Scientist: This site on an RNA-binding S4 domain-containing protein from Actinomycetes mixes greasy side chains, charges and exposed backbone. How can a nanobody cover the greasy parts while satisfying the polar ones?

The target: MRARIRRCPIIIVDMTDESRIADISLGSDSIRLGQLLKFAGLLDSGGDGKEAVIDGLVTVNGQIERRRGRQLHDGDVVEYDGRRVRVRP

The starting nanobody: QVQLVESGGGSVQAGGSLRLSCAASGYTSSIYIAGWFRQAPGKEREGVAALNVSGKLTYYADSVKGRFTVSLDNAKNTVYLQMNSLKPEDTALYYCAAAVSKGGGFPYETGLDYWGQGTQVTVSA

Folding the sequences together gives this model.
């Protein structure tokens, strides 16, 4: 539930809303899931974000991931609370 | 506790270049991520470019990839945005923003702790 953003029902231009993915480039071969979530602004302070991974609210490539230490590589897609990020080189 | 001061904004013709600077002062040792947002009149604020302090992670909005470069000078506690091949649609108020080790990031603003007051960039056709 911790959706603090009230998404007004306004749909600006929504051709393929699932195709909107923020690309985040790595300067190395991999990054841990928790670090990516933190960088992207997906983890809240105050406990909501850390519980999200443990509670199975985060997916990697469409599959639930419960380990914040999961290594992510080029092409991996992470989703939380309707927000998607993709790891790129 | 941390202050961010932007500079380098101004007016330029399309195709031109500008370099924005964001100098951080105060208790800067805890800053984990820094970068730039922009807001054009009547539009929502959007993330432009960011990096973490190790430089291992970067973000660029699709509309600026290949034209803008974010960089960090750790010795000066200053984040730069080099903007090349500017277009009229880049016209906006540009904000520097930063998060400490517990904060969030880019492009989703959750947890960004410090914001500058903004510097205007205007690109004429």
């Amino acid at each position: 539930m911790r959706a603090r953003i009230r998404r007004c029902p306004i749909i600006i231009v929504d051709m393929t809303d699932e195709s909107r993915i923020a690309d985040i480039s790595l300067g190395s071969d991999s990054i841990r899931l928790g670090q990516l979530l933190k960088f992207a602004g997906l983890l809240d302070s105050g406990g909501d974000g850390k519980e999200a991974v443990i509670d199975g609210l985060v997916t990697v490539n469409g599959q639930i991931e419960r380990r914040r230490g999961r290594q992510l590589h080029d092409g991996d897609v992470v989703e939380y609370d309707g927000r998607r990020v993709r790891v790129r080189p | 506790q941390v202050q961010l001061v932007e500079s380098g904004g101004g007016s330029v013709q399309a195709g031109g270049s500008l370099r924005l600077s964001c100098a951080a002062s105060g208790y800067t040792s805890s800053i984990y991520i820094a970068g730039w947002f922009r807001q054009a009149p009547g539009k929502e604020r959007e993330g432009v470019a960011a990096l973490n302090v190790s430089g291992k992670l970067t973000y660029y909005a699709d509309s600026v990839k290949g034209r803008f470069t974010v960089s960090l000078d750790n010795a000066k506690n200053t984040v730069y945005l080099q903007m090349n091949s500017l277009k009229p649609e880049d016209t906006a108020l540009y904000y520097c923003a930063a998060a400490v080790s517990k904060g969030g990031g880019f492009p989703y603003e959750t947890g960004l702790d410090y914001w500058g007051q903004g510097t205007q960039v205007t690109v004429s056709a």

Colleague: The structures and outcomes here are all computed predictions, untested by experiment. Numbering is sequential along each chain. Initially, the binder's CDR2 loop pairs its backbone with target Ser25 and Gly27, all three CDRs meet target Phe39, and CDR3 reaches past the end of that residue's helix.

Scientist: What does the binder swap S54D do?

Colleague: Predicted binding is improved, making this the current lead. Neither serine nor aspartate at this CDR2 position touches the target steadily, so contacts don't explain the gain.

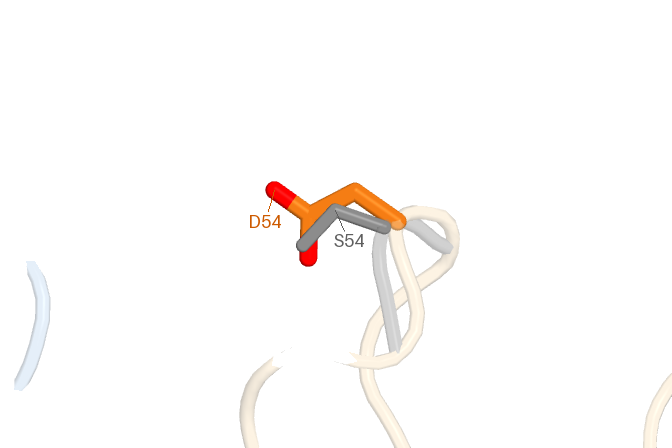
S54D, with no target residue near enough to draw; close-ups show old side chains gray, new ones orange and target residues blue. The close-ups each come from a single predicted structure, whose polar contacts are dashed; the text follows the consensus of the predictions, so the two can differ.

Scientist: And T58N with G104N and G105L?

Colleague: Predicted binding is greatly reduced, with no reliable pose. In the lead, Thr58 pairs with target Ser25's backbone, and both CDR3 glycines skim target Lys38, Phe39 and Gly41. Larger residues may not fit there, though no swap is isolated.

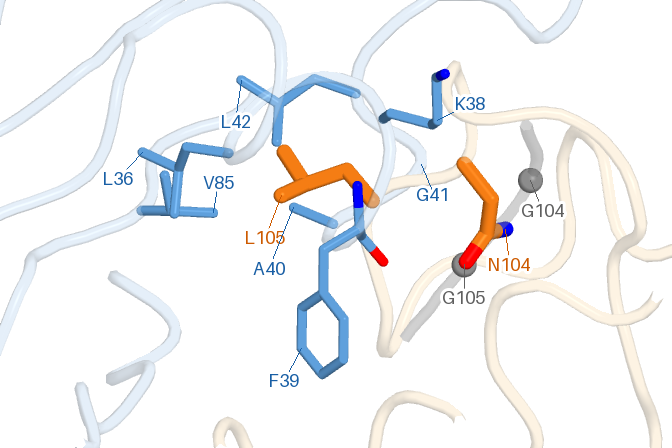
G104N and G105L overlaid on the earlier pose, near target Lys38 to Leu42.

Scientist: What about G105K and P107G?

Colleague: They are predicted to impair binding severely, leaving the binder's placement uncertain. Its Pro107 rested against target Ala22. Losing that ring could loosen CDR3, while lysine could crowd the helix end.

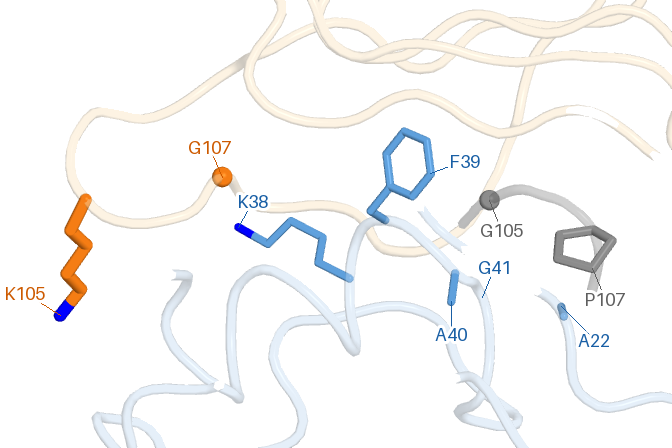
G105K and P107G on the earlier pose, with target Ala22 and Phe39.

Scientist: How do Y32A, Y59M and T110R fare?

Colleague: Predicted binding falls sharply, and no dependable complex emerges. The tyrosines lay against target Lys38 and Phe39 respectively, and the threonine against target Leu43 to Ser45. With every CDR altered, blame can't be assigned.

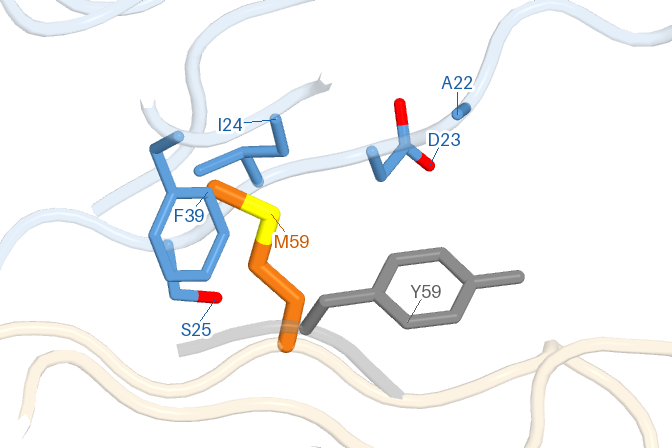
Y59M on the earlier pose, beside target Ile24 and Phe39.

Scientist: And A99V alone?

Colleague: Predicted binding is greatly reduced, without a trustworthy pose. This CDR3 alanine had no stable target contact, so contacts offer no explanation. Branched valine may disturb the loop's base.

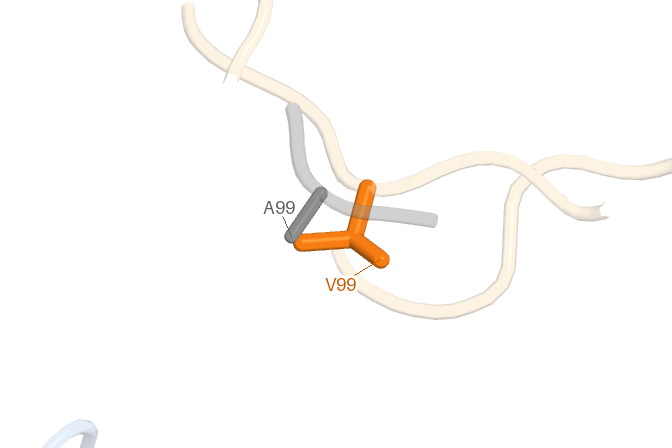
A99V on the earlier pose, with no target residue nearby.

Scientist: What comes of I33V with V100T?

Colleague: The pair is predicted to improve binding and joins the current lead. The smaller Val33 in CDR1 still meets target Phe39, while binder position 100 has no steady contact either way. The reason is unclear.

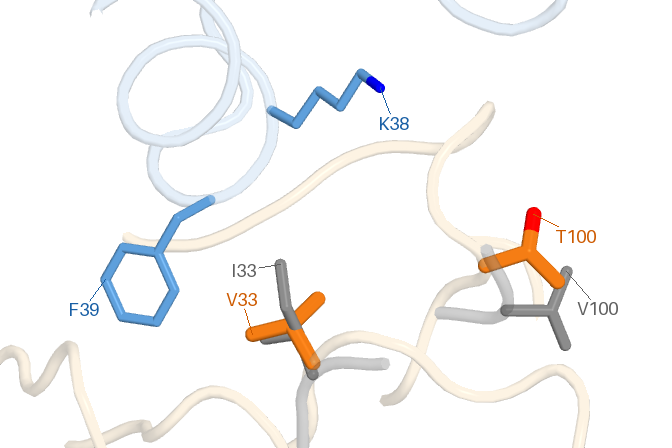
I33V and V100T, with target Lys38 and Phe39.

Scientist: What about G105S, F106L and G111A?

Colleague: Predicted binding is reduced, and the binder shifts. Its residues 106 and 108 lose their backbone hydrogen bonds to target Phe39 and Ala40. Framework Phe37 now meets target Cys8 and Ile10, apparently a poor trade for CDR3's hold.

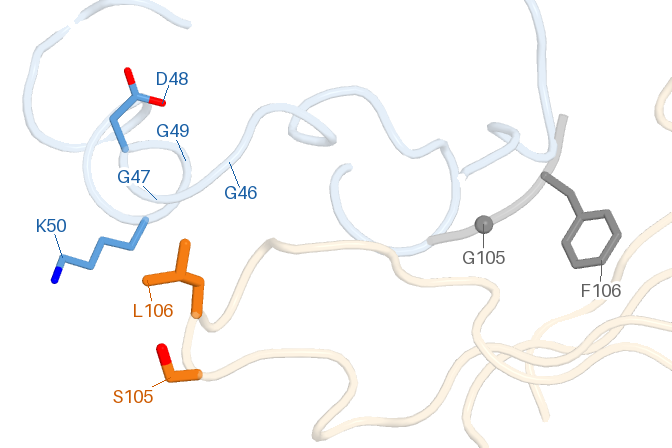
G105S and F106L near target Gly46 to Lys50, with the old binder overlaid on the new pose.

Scientist: And V33W?

Colleague: It is predicted to impair binding heavily, with no credible pose. Both isoleucine and valine fit against target Phe39, so tryptophan's double ring probably exceeds the available space.

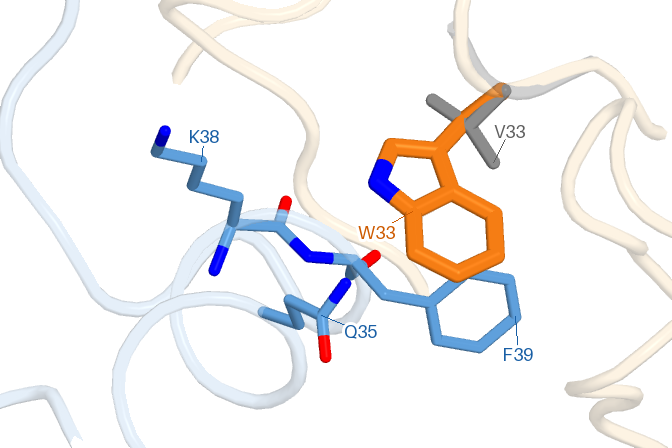
V33W on the earlier pose, beside target Gln35, Lys38 and Phe39.

Scientist: How does the round with Y32I, Y59L and G111L go?

Colleague: Predicted binding drops steeply, and the placement is unresolved. Binder Tyr32 hydrogen-bonded to target Gln35's backbone and touched target Lys38 and Phe39, while binder Tyr59 spanned target Ile24 and Phe39. Aliphatic replacements may fit poorly, or the lost glycine may matter.

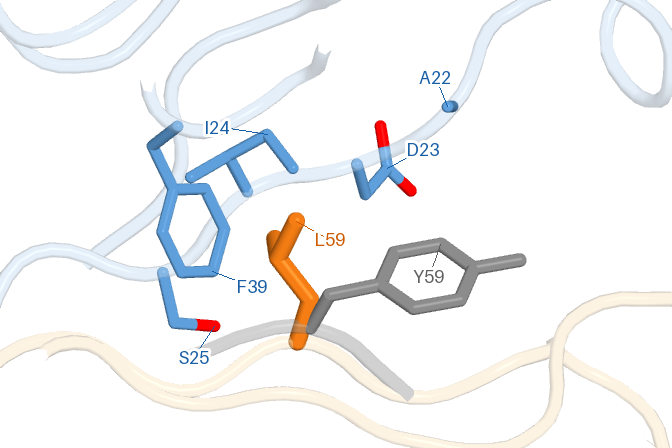
Y59L on the earlier pose, near target Ile24 and Phe39.

Scientist: What of Y32S, S101L and G111K?

Colleague: Predicted binding is much reduced. The new serine and leucine only graze target Lys38. Binder Lys111 gains contact with target Asp44 and Ser45, but even that pairing of opposite charges doesn't rescue the combination.

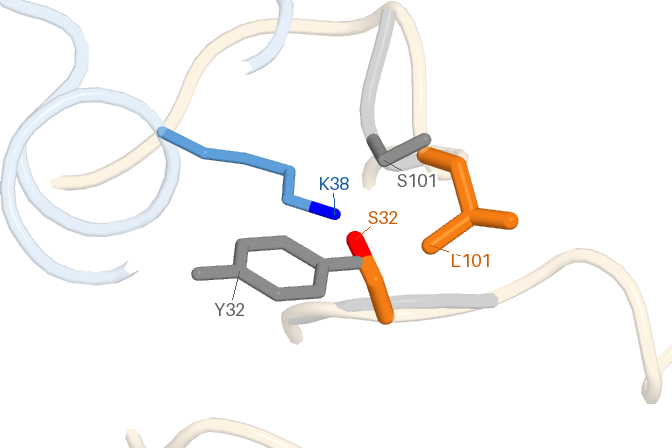
Y32S and S101L near target Lys38, with the old binder overlaid on the new pose.

Scientist: And Y108K by itself?

Colleague: This swap is predicted to impair binding greatly. The CDR3 tyrosine hydrogen-bonded to the target backbone at Ala40 and Arg84, and nestled among target Gly41, Leu42, Arg83 and Val85. Lysine merely brushes that arginine. A flexible, positive chain probably cannot replace the broad ring, despite new contacts elsewhere.

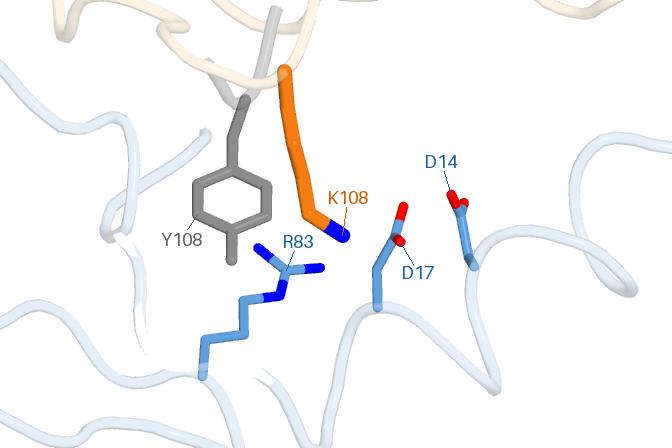
Y108K near target Asp14, Asp17 and Arg83, with the old binder overlaid on the new pose.

Scientist: What does Y32F do?

Colleague: Predicted binding is essentially unchanged, so the lead keeps tyrosine. Phenylalanine still meets target Lys38, but loses the hydrogen bond to target Gln35 and contact with target Phe39. Those interactions seem dispensable.

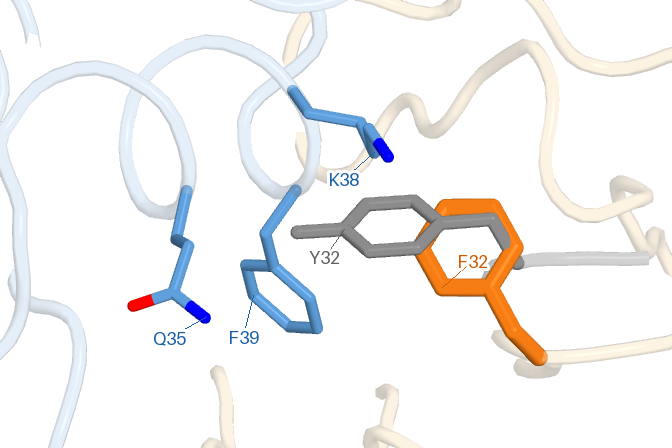
Y32F beside target Gln35, Lys38 and Phe39.

Scientist: And K102R with F106L?

Colleague: Together they reduce predicted binding. Binder Arg102 gains a backbone hydrogen bond with target Gly47, and leucine keeps the one with target Phe39, so these contacts don't explain the decline. The missing aromatic ring may have supported CDR3.

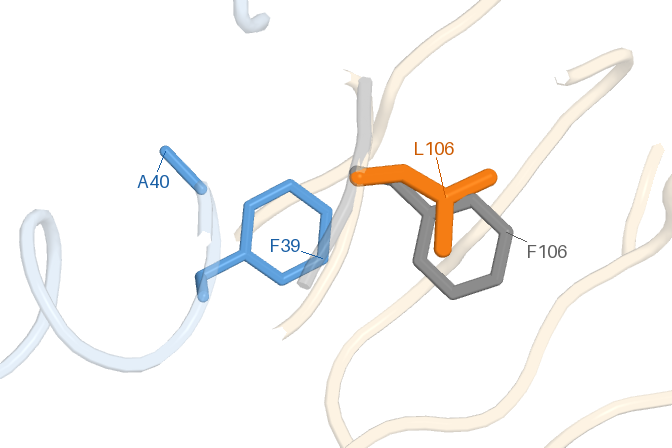
F106L beside target Phe39 and Ala40.

Scientist: What about K56R, G103E and Y108H?

Colleague: Predicted binding is severely reduced, with no convincing pose. Histidine may fill the tyrosine's place near target Leu42 and Val85 poorly. However, the round also replaces a flexible glycine and the lysine that paired with target Gly27's backbone.

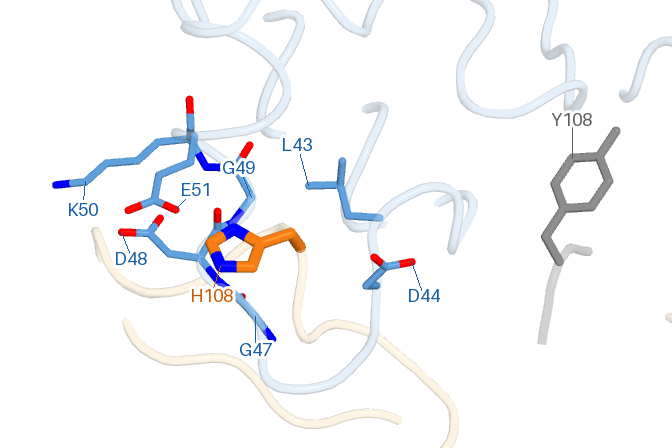
Y108H on the earlier pose, with target Leu43, Asp44 and Asp48.

Scientist: How about G103D and F106L?

Colleague: They are predicted to impair binding strongly. The binder moves, its aspartate reaching target Gly46 and Gly47, while its Leu106 lacks the backbone bond to target Phe39. Every round containing F106L loses ground, though none tests it alone.

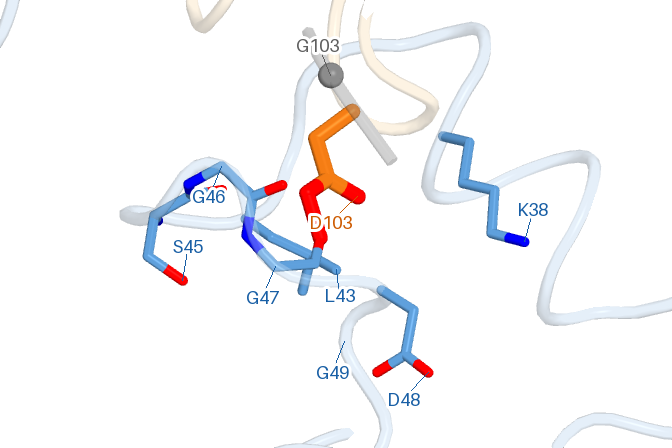
G103D near target Gly46 and Gly47.

Scientist: And Y32N, N52S and K56I?

Colleague: Predicted binding is improved, and all three enter the current lead. Binder Asn32 makes no steady contact, Ser52 still touches target Phe39, and Ile56 keeps the backbone bond to target Gly27. Binder Tyr59 leaves target Ile24, but binder Gly105 gains a backbone bond with target Phe39. A better-seated CDR3 may outweigh the losses.

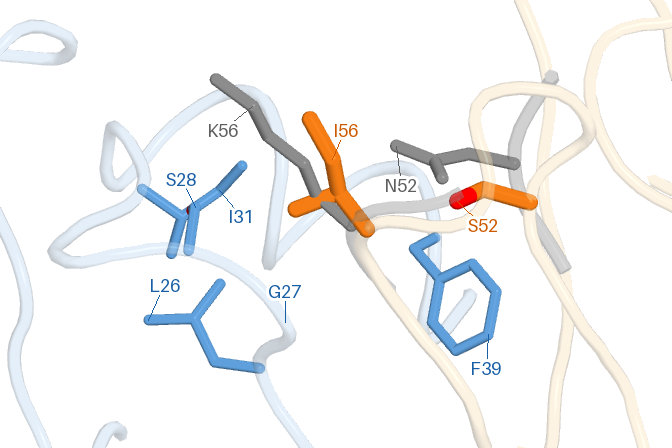
K56I and N52S, with target Gly27, Ile31 and Phe39.

Scientist: What does G105Y do?

Colleague: Predicted binding is sharply reduced. Tyrosine leans on target Lys38 and Gly41 but forfeits glycine's backbone bond to target Phe39. Binder Tyr108 also loses its hold on target Ala40 and Val85, suggesting that bulk here pries the loop away.

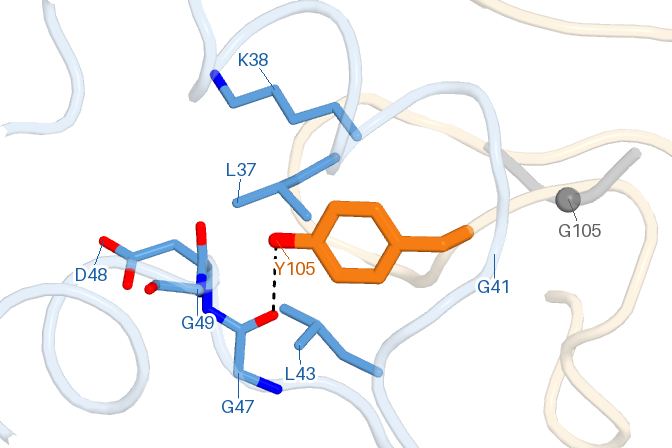
G105Y near target Lys38 and Gly41.

Scientist: And L51S, L57I and F106Y?

Colleague: These are predicted to improve binding and are kept. Binder Tyr106 bonds through its backbone to target Ala40 as well as Phe39. In CDR2, Ile57 retains target Leu26, Ile31 and Phe39 but drops Ile24. Binder Ser51 only grazes that phenylalanine, as leucine did, Ser52 stops packing against it, and Ile56 settles against target Gly27. The added backbone pairing may help, but no swap is isolated.

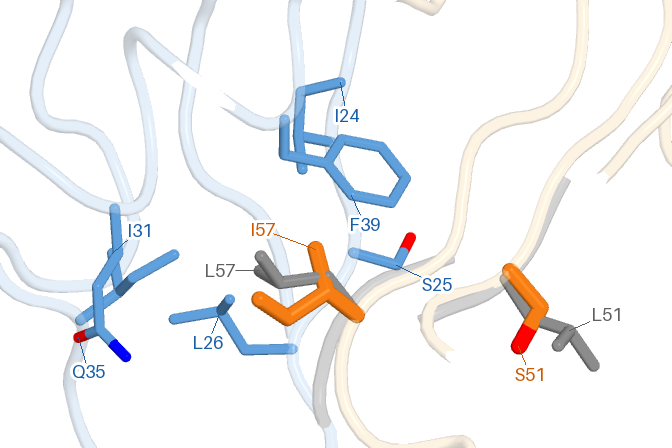
L57I and L51S, with target Ile24, Leu26, Ile31 and Phe39.

Scientist: Which design is best overall?

Colleague: That one, with predicted binding greatly improved over the start. It carries Y32N, I33V, L51S, N52S, S54D, K56I, L57I, V100T and F106Y.

Its sequence: QVQLVESGGGSVQAGGSLRLSCAASGYTSSINVAGWFRQAPGKEREGVAASSVDGIITYYADSVKGRFTVSLDNAKNTVYLQMNSLKPEDTALYYCAAATSKGGGYPYETGLDYWGQGTQVTVSA

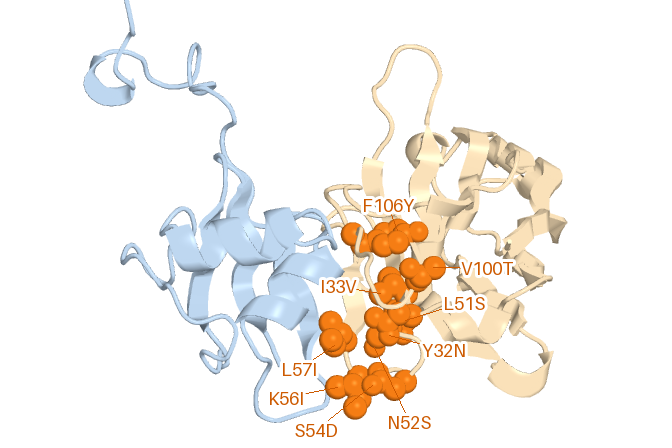
The final complex, with the target pale blue, the binder pale orange and side chains differing from the start as orange spheres.

Scientist: So what does this target want from a binder?

Colleague: The predictions favor backbone pairing around a snug hydrophobic core. Binder residues 56 and 58 pair with target Gly27 and Ser25, while binder residues 105, 106, 108 and 110 follow the target backbone from Lys38 to Gly41. Around target Phe39, the best design places modest branched side chains at binder positions 33 and 57, and tyrosine at 59.

In CDR3, the predictions favor alanine at 99, glycine at 105, tyrosine at 108 and, less certainly, an aromatic residue at 106. Binder position 32 can do without its ring. Avoid tryptophan at 33, extra bulk at 99 or 105, lysine at 108, and new contacts that cost CDR3 its backbone hydrogen bonds.